Designing an antibody Fv against PqqD

The target is coenzyme PQQ synthesis protein D (PqqD) from Clostridium: MEFQNQQLVKWECNNWYIREDKLIQICTQDGGSVILNPVFSNIWVNINYEITLEELWNKVKDSVTWNQFENTIEELKLYNLIYIIDVEDEFNLIFG

The starting Fv, numbered sequentially along each chain: VH: QVQLVQSGAELKKPGSSVKVSCKASGYLSKYSAINWVKQAPGQGLEWIGRISYNSGMLHYNQDFKDKATLTVDKSTNTAYMELSSLRSEDTAVYYCARSEKTTLVDWGQGTLVTVSS VL: DIQMTQSPSTLSASVGDRVTITCKASENVNNRLSWYQQKPGKAPKLLIYGASSLHTGVPSRFSGSGSGTDFTLTISSLQPDDFATYYCGQDGGSPETFGQGTKVEVK

Backbone model:
């Protein structure tokens, strides 16, 4: 995975909470229950609805490695917990 | 290509718990997860949940979130499912299955858990 | 939950017959549909994934077709090894769900 200056990361699922063990639990719209590990939980909360990939990396780079960050983004995408959209593409969808 | 070997059959009393193991041999990609599936006697298949092998990310069927606890021990390549507060309706064969990007590819041989009064 | 409904529940057939099993999803599964074979006392075995892709090592007499909500497993010429129960399963939504099964038995 490489950065594009125009990429936004967005939460696909907004129904989540912090567990007693400090991990993030997500309640998906299709009735699933997802529990993130500590690294994923840290990255997840820093999305805060939406953020550019570059800004997200800058927020977490002191606490996670690049491999951890890349793997987190890839796995969250795989399970439809986040999605990534080009800022230009999002603009075209709204105003195109 | 990945072989999954599960622990042996269990006979348990109501109210107790059981922990089933699933040892993987072969290469597990970063997209591999260990899934658990219930098959009650004479019944079909019911997905319990999965745990991502590399990340430990958990995904539970809502119907099982208070029944099953999934873990993985990467040092032994072994996944575990613990069933709590056992009842007679928990009597079933439990399978582990390795997914690759959510497709269930390799299956363990199954573990019969019998809960008798 | 996405409900998966198989037809028929039981099917009697002879060696050499063309066998067709259908699976209907309660909503679109984006072709995330697999077919499994299960023999008594054995684990399920993957046959078809992505609605139509044949899993490695599966005989070519097995084929899958369909899209959207309607899917079909076909065995072009039934062999003695093919008497078993067949399940469809979807992983397009969560939780993953399975059809109730179709038993293919000797006529």
């Amino acid at each position: 995975m490489e950065f594009q200056n125009q990429q936004l990361v967005k939460w696909e699922c907004n129904n989540w909470y912090i567990r007693e063990d400090k991990l993030i639990q997500i309640c998906t719209q299709d009735g699933g229950s997802v529990i993130l590990n500590p690294v994923f939980s840290n990255i997840w909360v820093n999305i805060n609805y939406e953020i550019t990939l570059e800004e997200l990396w800058n927020k977490v780079k002191d606490s996670v490695t690049w491999n951890q960050f890349e793997n987190t983004i890839e796995e969250l995408k795989l399970y439809n917990l986040i999605y990534i959209i080009d800022v230009e593409d999002e603009f075209n969808l709204i105003f195109g | 290509q990945v072989q999954l070997v599960q622990s042996g059959a269990e006979l348990k009393k109501p109210g107790s718990s059981v922990k089933v193991s699933c040892k993987a041999s072969g290469y597990l990609s970063k997209y591999s997860a260990i899934n658990w599936v219930k098959q009650a006697p004479g019944q079909g298949l019911e997905w319990i949940g999965r745990i991502s092998y590399n990340s430990g990310m958990l995904h539970y069927n809502q119907d099982f979130k208070d029944k099953a606890t999934l873990t993985v021990d990467k040092s032994t390549n072994t996944a575990y499912m613990e069933l709590s507060s056992l009842r007679s309706e928990d009597t079933a064969v439990y399978y582990c299955a390795r997914s690759e990007k959510t497709t269930l590819v390799d299956w363990g041989q199954g573990t019969l858990v019998t809960v008798s009064s | 939950d996405i409900q998966m409904t198989q037809s028929p529940s039981t099917l009697s057939a002879s060696v050499g017959d063309r066998v067709t099993i259908t699976c209907k999803a309660s909503e679109n599964v984006n072709n995330r549909l697999s077919w499994y074979q299960q023999k008594p006392g054995k684990a399920p075995k993957l046959l078809i994934y992505g609605a139509s892709s044949l899993h490695t090592g599966v005989p070519s007499r097995f084929s899958g077709s369909g899209s959207g909500t309607d899917f079909t497993l076909t065995i072009s010429s039934l062999q003695p090894d093919d008497f078993a129960t067949y399940y469809c399963g979807q992983d397009g939504g969560s939780p993953e769900t399975f059809g109730q099964g179709t038993k293919v038995e000797v006529k």

Every structure and binding outcome here comes from computation, not experiment.

Problem: Would one expect mutating heavy-chain serine 52 to alanine and light-chain leucine 54 to arginine to weaken binding?

Solution: No, stronger binding is predicted, and this variant becomes the current lead. Heavy-chain Ser52 hydrogen-bonded to target Glu75, whereas alanine only grazes Glu75 and Tyr79. Light-chain position 54 makes no lasting target contact either way. The bond appears dispensable, but the contacts do not explain the gain.

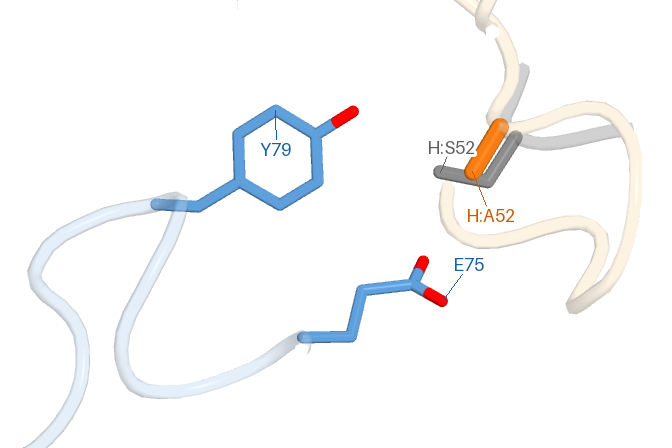
Heavy-chain serine 52 to alanine near target Glu75 and Tyr79, with the old side chain gray, the new orange and target residues blue. Each close-up shows one of several predicted models, with close polar atoms joined by dashes; a bond that most other predictions lack is treated as absent in the text.

Problem: Does mutating heavy-chain lysine 30 to tryptophan and serine 55 to lysine improve the fit to the target?

Solution: No, predicted binding worsens sharply, and the lead stands. Heavy-chain Lys30 formed a salt bridge with target Glu74, while Ser55 touched Phe40 and hydrogen-bonded to Glu75 and, through a backbone bond, Asn37. The variant cannot be placed reliably, so its contacts are unknown.

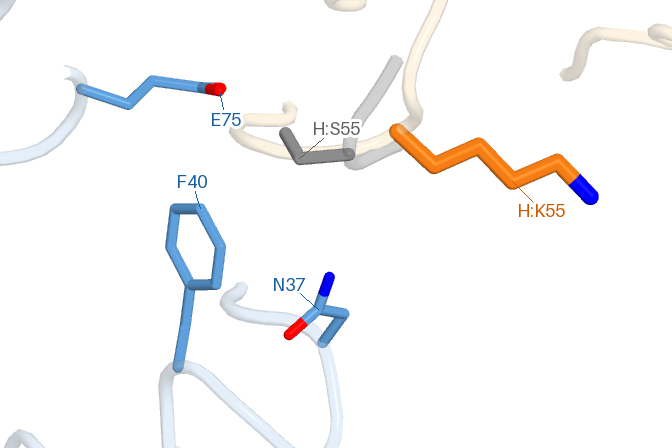
Heavy-chain serine 55 to lysine, overlaid on the earlier pose, with target Asn37, Phe40 and Glu75.

Problem: Is the effect on affinity of heavy-chain tyrosine 31 to histidine with light-chain arginine 32 to lysine positive, negative or null?

Solution: Positive in the prediction, and both are kept. Heavy-chain Tyr31 only brushed target Glu74, Leu78 and Tyr79; histidine settles against Leu78. Neither light-chain residue steadily touches the target. The smaller ring may fit this helix better, though the mutations are not tested separately.

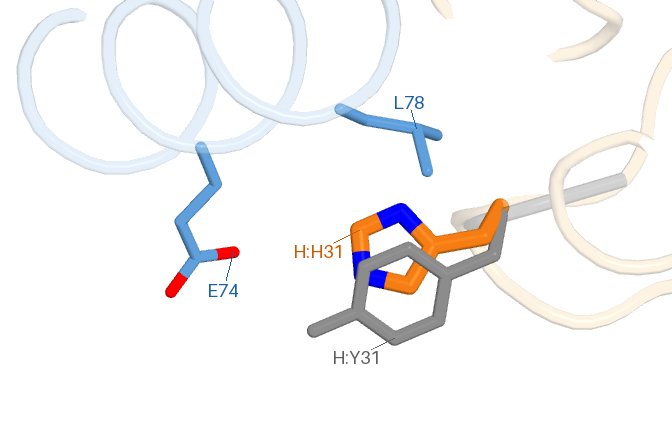
Heavy-chain tyrosine 31 to histidine beside target Glu74 and Leu78.

Problem: True or false: heavy-chain lysine 30 to phenylalanine makes a weaker binder.

Solution: True, it is predicted to be weaker and is dropped. The ring rests against target Asn71, but the salt bridge to Glu74 is gone. A positive charge probably suits this acidic spot better than an aromatic group, consistent with the earlier tryptophan variant.

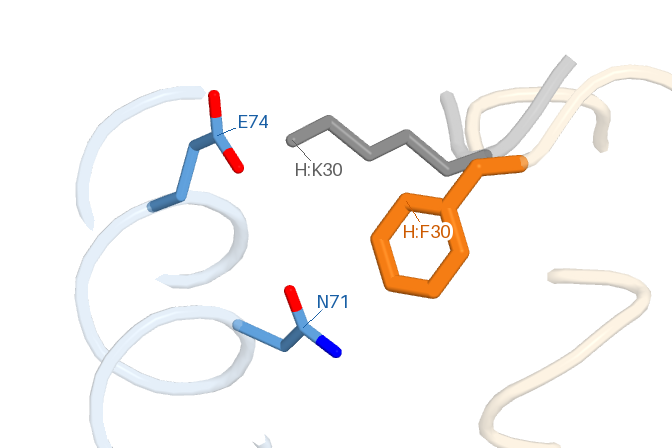
Heavy-chain lysine 30 to phenylalanine with target Asn71 and Glu74.

Problem: What verdict would you give heavy-chain histidine 59 to phenylalanine with threonine 102 to leucine?

Solution: Very unfavourable; predicted binding falls steeply, and neither is kept. Heavy-chain position 59 still touches target Val34 and Tyr79, and position 102 still touches Tyr79. Heavy-chain Met57, however, loses contact with target Glu75 and Leu81. The larger, greasier pair may disturb neighbouring packing, but the contacts hardly account for such a fall.

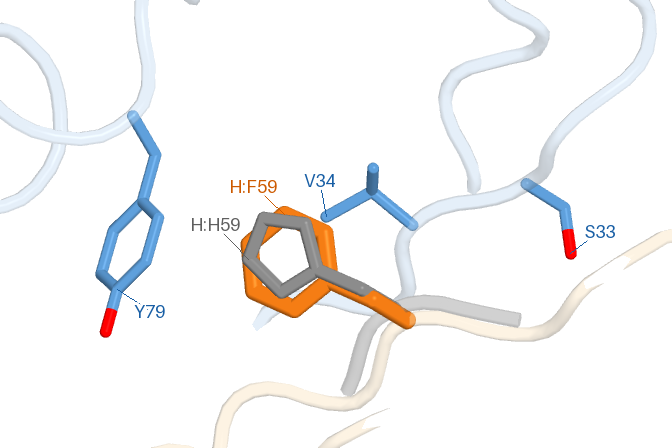
Heavy-chain histidine 59 to phenylalanine with target Ser33, Val34 and Tyr79.

Problem: How do light-chain aspartate 91 to asparagine and serine 94 to threonine alter recognition of the target?

Solution: Modelled recognition improves, and both join the lead. Light-chain Ser94 only skimmed target Asp30; threonine makes backbone hydrogen bonds with Thr28 and Gly32. Light-chain position 91 has no stable contact before or after. Elsewhere, heavy-chain Gln62 bonds backbone to backbone with target Gly31. Light-chain Asp1 swaps a like-charge approach to target Asp30 for a backbone bond, and its neighbour Ile2 also meets Asp30. The whole edge seems better seated.

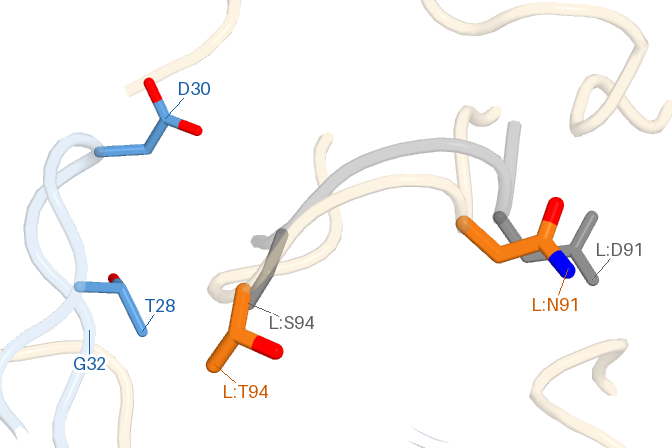
Light-chain serine 94 to threonine and aspartate 91 to asparagine, with target Thr28, Asp30 and Gly32.

Problem: Would one expect heavy-chain serine 55 to arginine to bind less well than the current lead?

Solution: Yes, weaker binding is anticipated, so serine stays. Arginine keeps the backbone bond to target Asn37 but loses the Phe40 contact and Glu75 hydrogen bond. New heavy-chain contacts, His31 with target Glu75, Gly56 with Asn37 and Met57 with Leu76, apparently fail to compensate. A nearby glutamate does not guarantee a salt bridge.

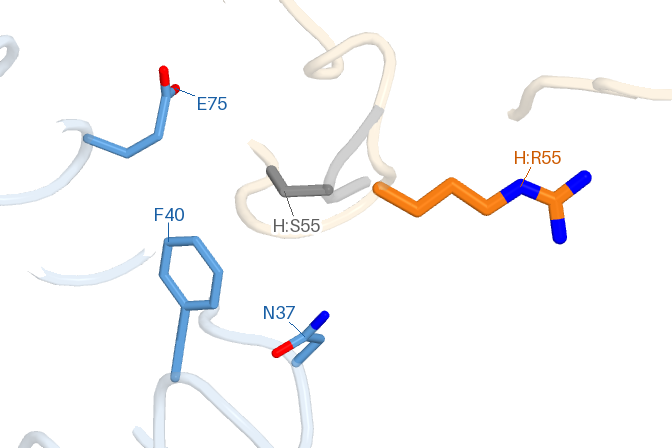
Heavy-chain serine 55 to arginine with target Asn37, Phe40 and Glu75.

Problem: Do heavy-chain leucine 58 to phenylalanine and histidine 59 to leucine improve complementarity?

Solution: No, predicted binding is much poorer, and the lead is unchanged. Heavy-chain Leu58 lay against target Ile35 and paired with its backbone, while His59 touched Val34 and Tyr79. No trustworthy arrangement emerges for the variant. Reshaping side chains along this target strand may disrupt the pairing, though either mutation could be responsible.

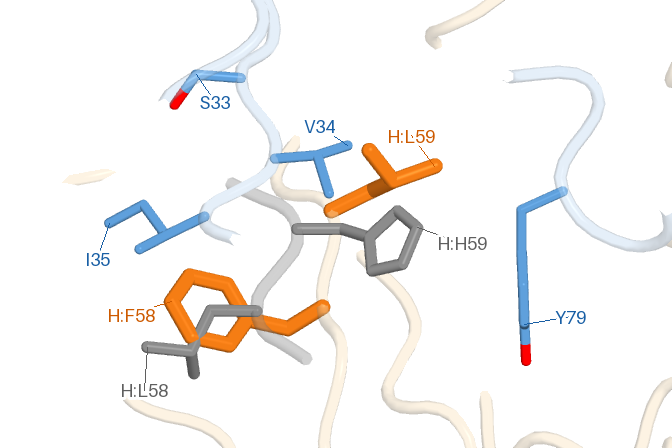
Heavy-chain leucine 58 to phenylalanine and histidine 59 to leucine, with target Ser33, Val34, Ile35 and Tyr79.

Problem: Is the effect of returning light-chain threonine 94 to serine positive, negative or null?

Solution: Negative for predicted affinity, so threonine stays. The bonds to target Thr28 and Gly32 give way to a faint touch on Asp30. Heavy-chain Gln62 loses its bond to target Gly31, and light-chain Pro95 loses contact with that glycine. This round isolates threonine's contribution: its extra methyl group may hold the loop in a shape suited to backbone bonding.

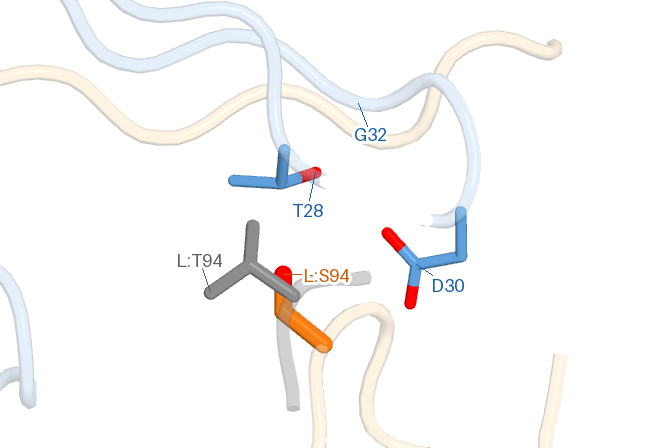
Light-chain threonine 94 to serine with target Thr28, Asp30 and Gly32.

Problem: True or false: light-chain glycine 92 to leucine weakens binding.

Solution: False; predicted binding scarcely shifts, and the lead keeps glycine. A glancing contact with target Asn80 becomes a backbone hydrogen bond. An added bond need not bring a net gain, perhaps because water satisfies those groups equally well.

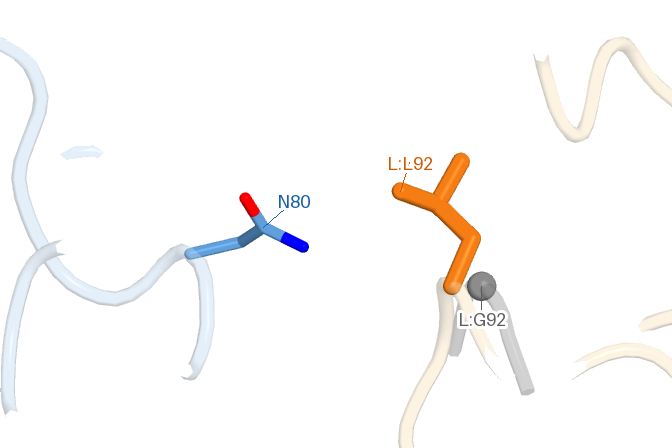
Light-chain glycine 92 to leucine beside target Asn80.

Problem: What verdict would you give heavy-chain serine 55 to tyrosine with light-chain proline 95 to arginine?

Solution: Neutral; computed binding is about level, and neither is adopted. Heavy-chain Tyr55 retains only the Asn37 backbone bond of serine's target contacts. Light-chain Arg95 keeps proline's contacts with target Asp30 and Gly31 and adds a backbone bond to Asp30. Among other shifts, heavy-chain His31 trades target Leu78 for a bond to Glu75, and heavy-chain Tyr60 loses its packing against Ile35. Gains and losses may cancel.

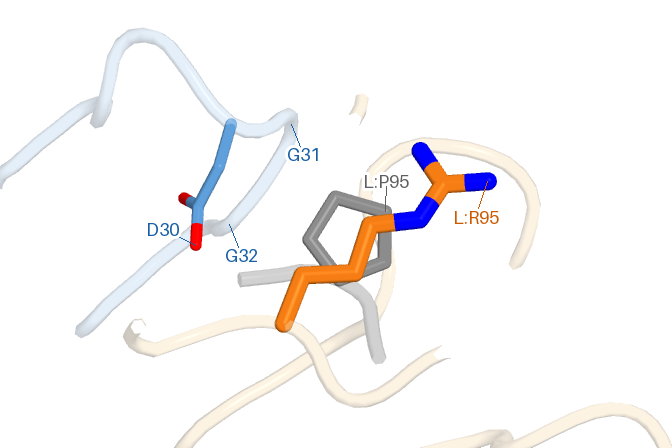
Light-chain proline 95 to arginine with target Asp30, Gly31 and Gly32.

Problem: How does heavy-chain methionine 57 to valine alter recognition?

Solution: Predicted recognition improves, and valine enters the lead. Methionine reached target Val34, Leu36, Phe40, Glu75, Tyr79 and Leu81; valine touches just Leu36 and Phe40. The contacts alone do not explain the gain. A short, branched side chain may fill this hydrophobic site with less strain and less loss of flexibility.

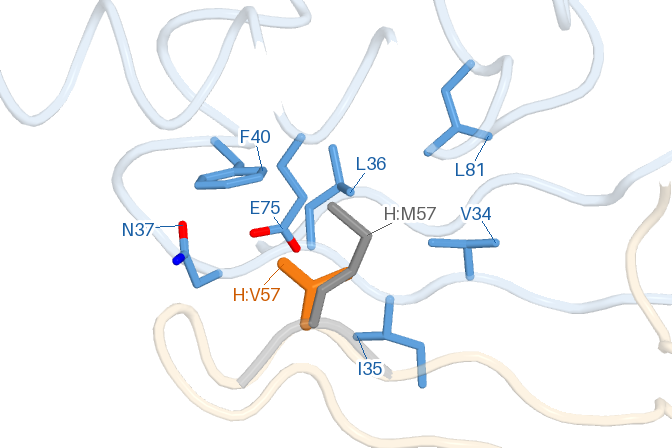
Heavy-chain methionine 57 to valine amid target Val34, Ile35, Leu36, Asn37, Phe40, Glu75 and Leu81.

Problem: Would one expect heavy-chain valine 57 to methionine with light-chain proline 95 to arginine to bind less well?

Solution: Yes, weaker binding is predicted, and both are discarded. Methionine adds target Val34 and Glu75 to valine's contacts, and arginine again bonds to Asp30. Light-chain Thr94 gains contacts with target Thr28 and Asp30, but light-chain Asp1 and Ile2 lose their hold on Asp30, and heavy-chain Gln62 leaves Gly32. Giving up valine could explain the decline, leaving arginine's role uncertain.

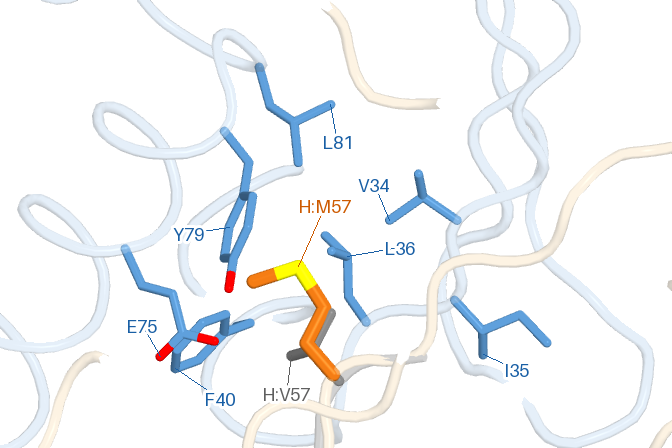
Heavy-chain valine 57 to methionine amid target Val34, Ile35, Leu36, Phe40, Glu75, Tyr79 and Leu81.

Problem: Do heavy-chain histidine 59 to arginine and light-chain glutamate 27 to lysine improve complementarity?

Solution: No, predicted binding deteriorates greatly, and the lead holds. Light-chain Glu27 sat near the like-charged target Asp30, so lysine looks attractive on paper, but heavy-chain His59 lay against Val34 and Tyr79, a poor setting for a long, charged side chain. The model finds no dependable placement. Histidine may matter here, although every replacement comes with another mutation.

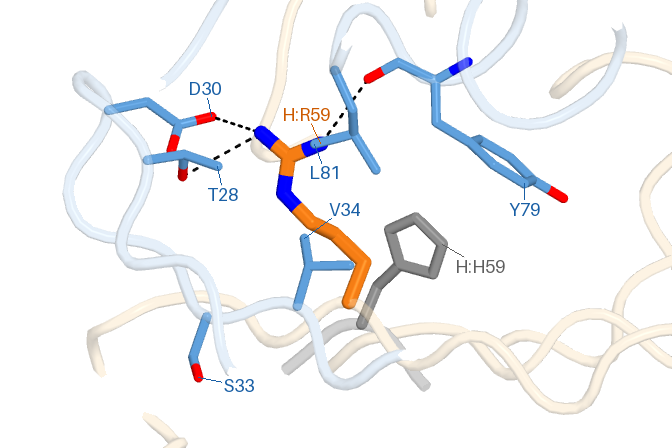
Heavy-chain histidine 59 to arginine with target Thr28, Asp30, Ser33, Val34, Tyr79 and Leu81.

Problem: Is the effect of heavy-chain serine 55 to threonine with valine 57 to methionine positive, negative or null?

Solution: Strongly negative in the prediction, so neither is kept. Threonine preserves the target Asn37 bond and Phe40 contact but touches Glu75 without hydrogen-bonding. Methionine regains its broad reach, while heavy-chain Gln62 loses contact with target Gly32. Losing valine probably contributes, and the lost Glu75 bond may add to the cost.

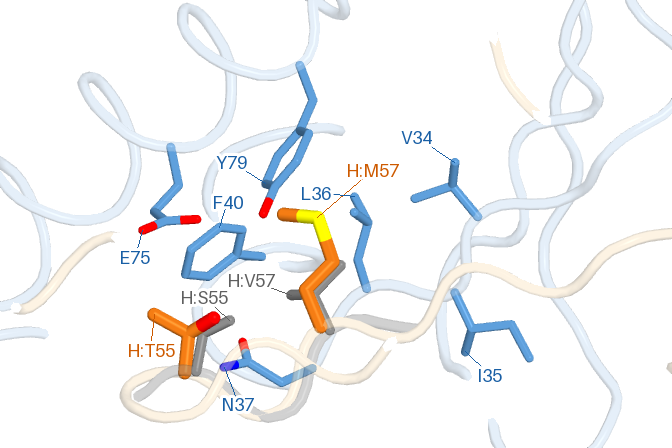
Heavy-chain serine 55 to threonine and valine 57 to methionine, with target Val34, Ile35, Leu36, Asn37, Phe40, Glu75 and Tyr79.

The best design carries heavy-chain His31, Ala52 and Val57 with light-chain Lys32, Arg54, Asn91 and Thr94. It has a confidently modelled interface and is predicted to bind far better than the start: VH: QVQLVQSGAELKKPGSSVKVSCKASGYLSKHSAINWVKQAPGQGLEWIGRIAYNSGVLHYNQDFKDKATLTVDKSTNTAYMELSSLRSEDTAVYYCARSEKTTLVDWGQGTLVTVSS VL: DIQMTQSPSTLSASVGDRVTITCKASENVNNKLSWYQQKPGKAPKLLIYGASSRHTGVPSRFSGSGSGTDFTLTISSLQPDDFATYYCGQNGGTPETFGQGTKVEVK

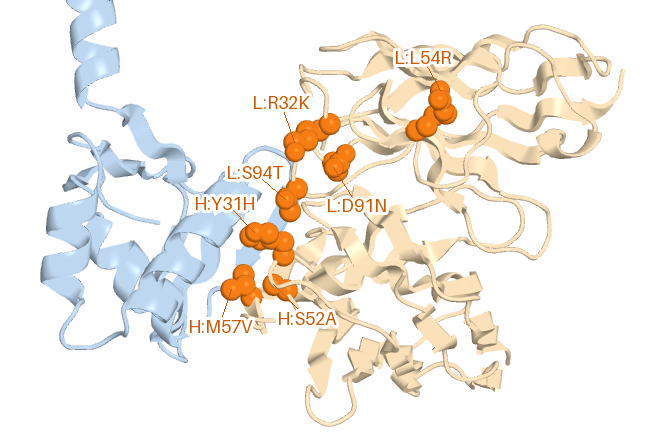
The final complex, with target pale blue, binder pale orange and mutated side chains as orange spheres.

The predictions favour a binder that pairs with the target's strand, using the backbones of heavy-chain Leu58 and Tyr60 against Ile35 and Ser33. Around target Thr28 to Gly32, they favour threonine over serine at light-chain 94, supported by backbone bonds from heavy-chain Gln62 and light-chain Asp1.

Target Leu36 and Phe40 appear to want a compact hydrophobic partner, heavy-chain Val57, and Glu74 a positive one, heavy-chain Lys30. Serine remains the safest choice at heavy-chain 55, bonding to target Glu75, although tyrosine is tolerated in one pairing. Target Leu78 and Tyr79 are covered by heavy-chain His31, Arg50, His59, Lys101 and Thr102.

On the heavy chain, the predictions discourage aromatics at 30, arginine at 55, methionine at 57 and, less conclusively, replacing His59. Extra contacts alone do not reliably raise predicted affinity.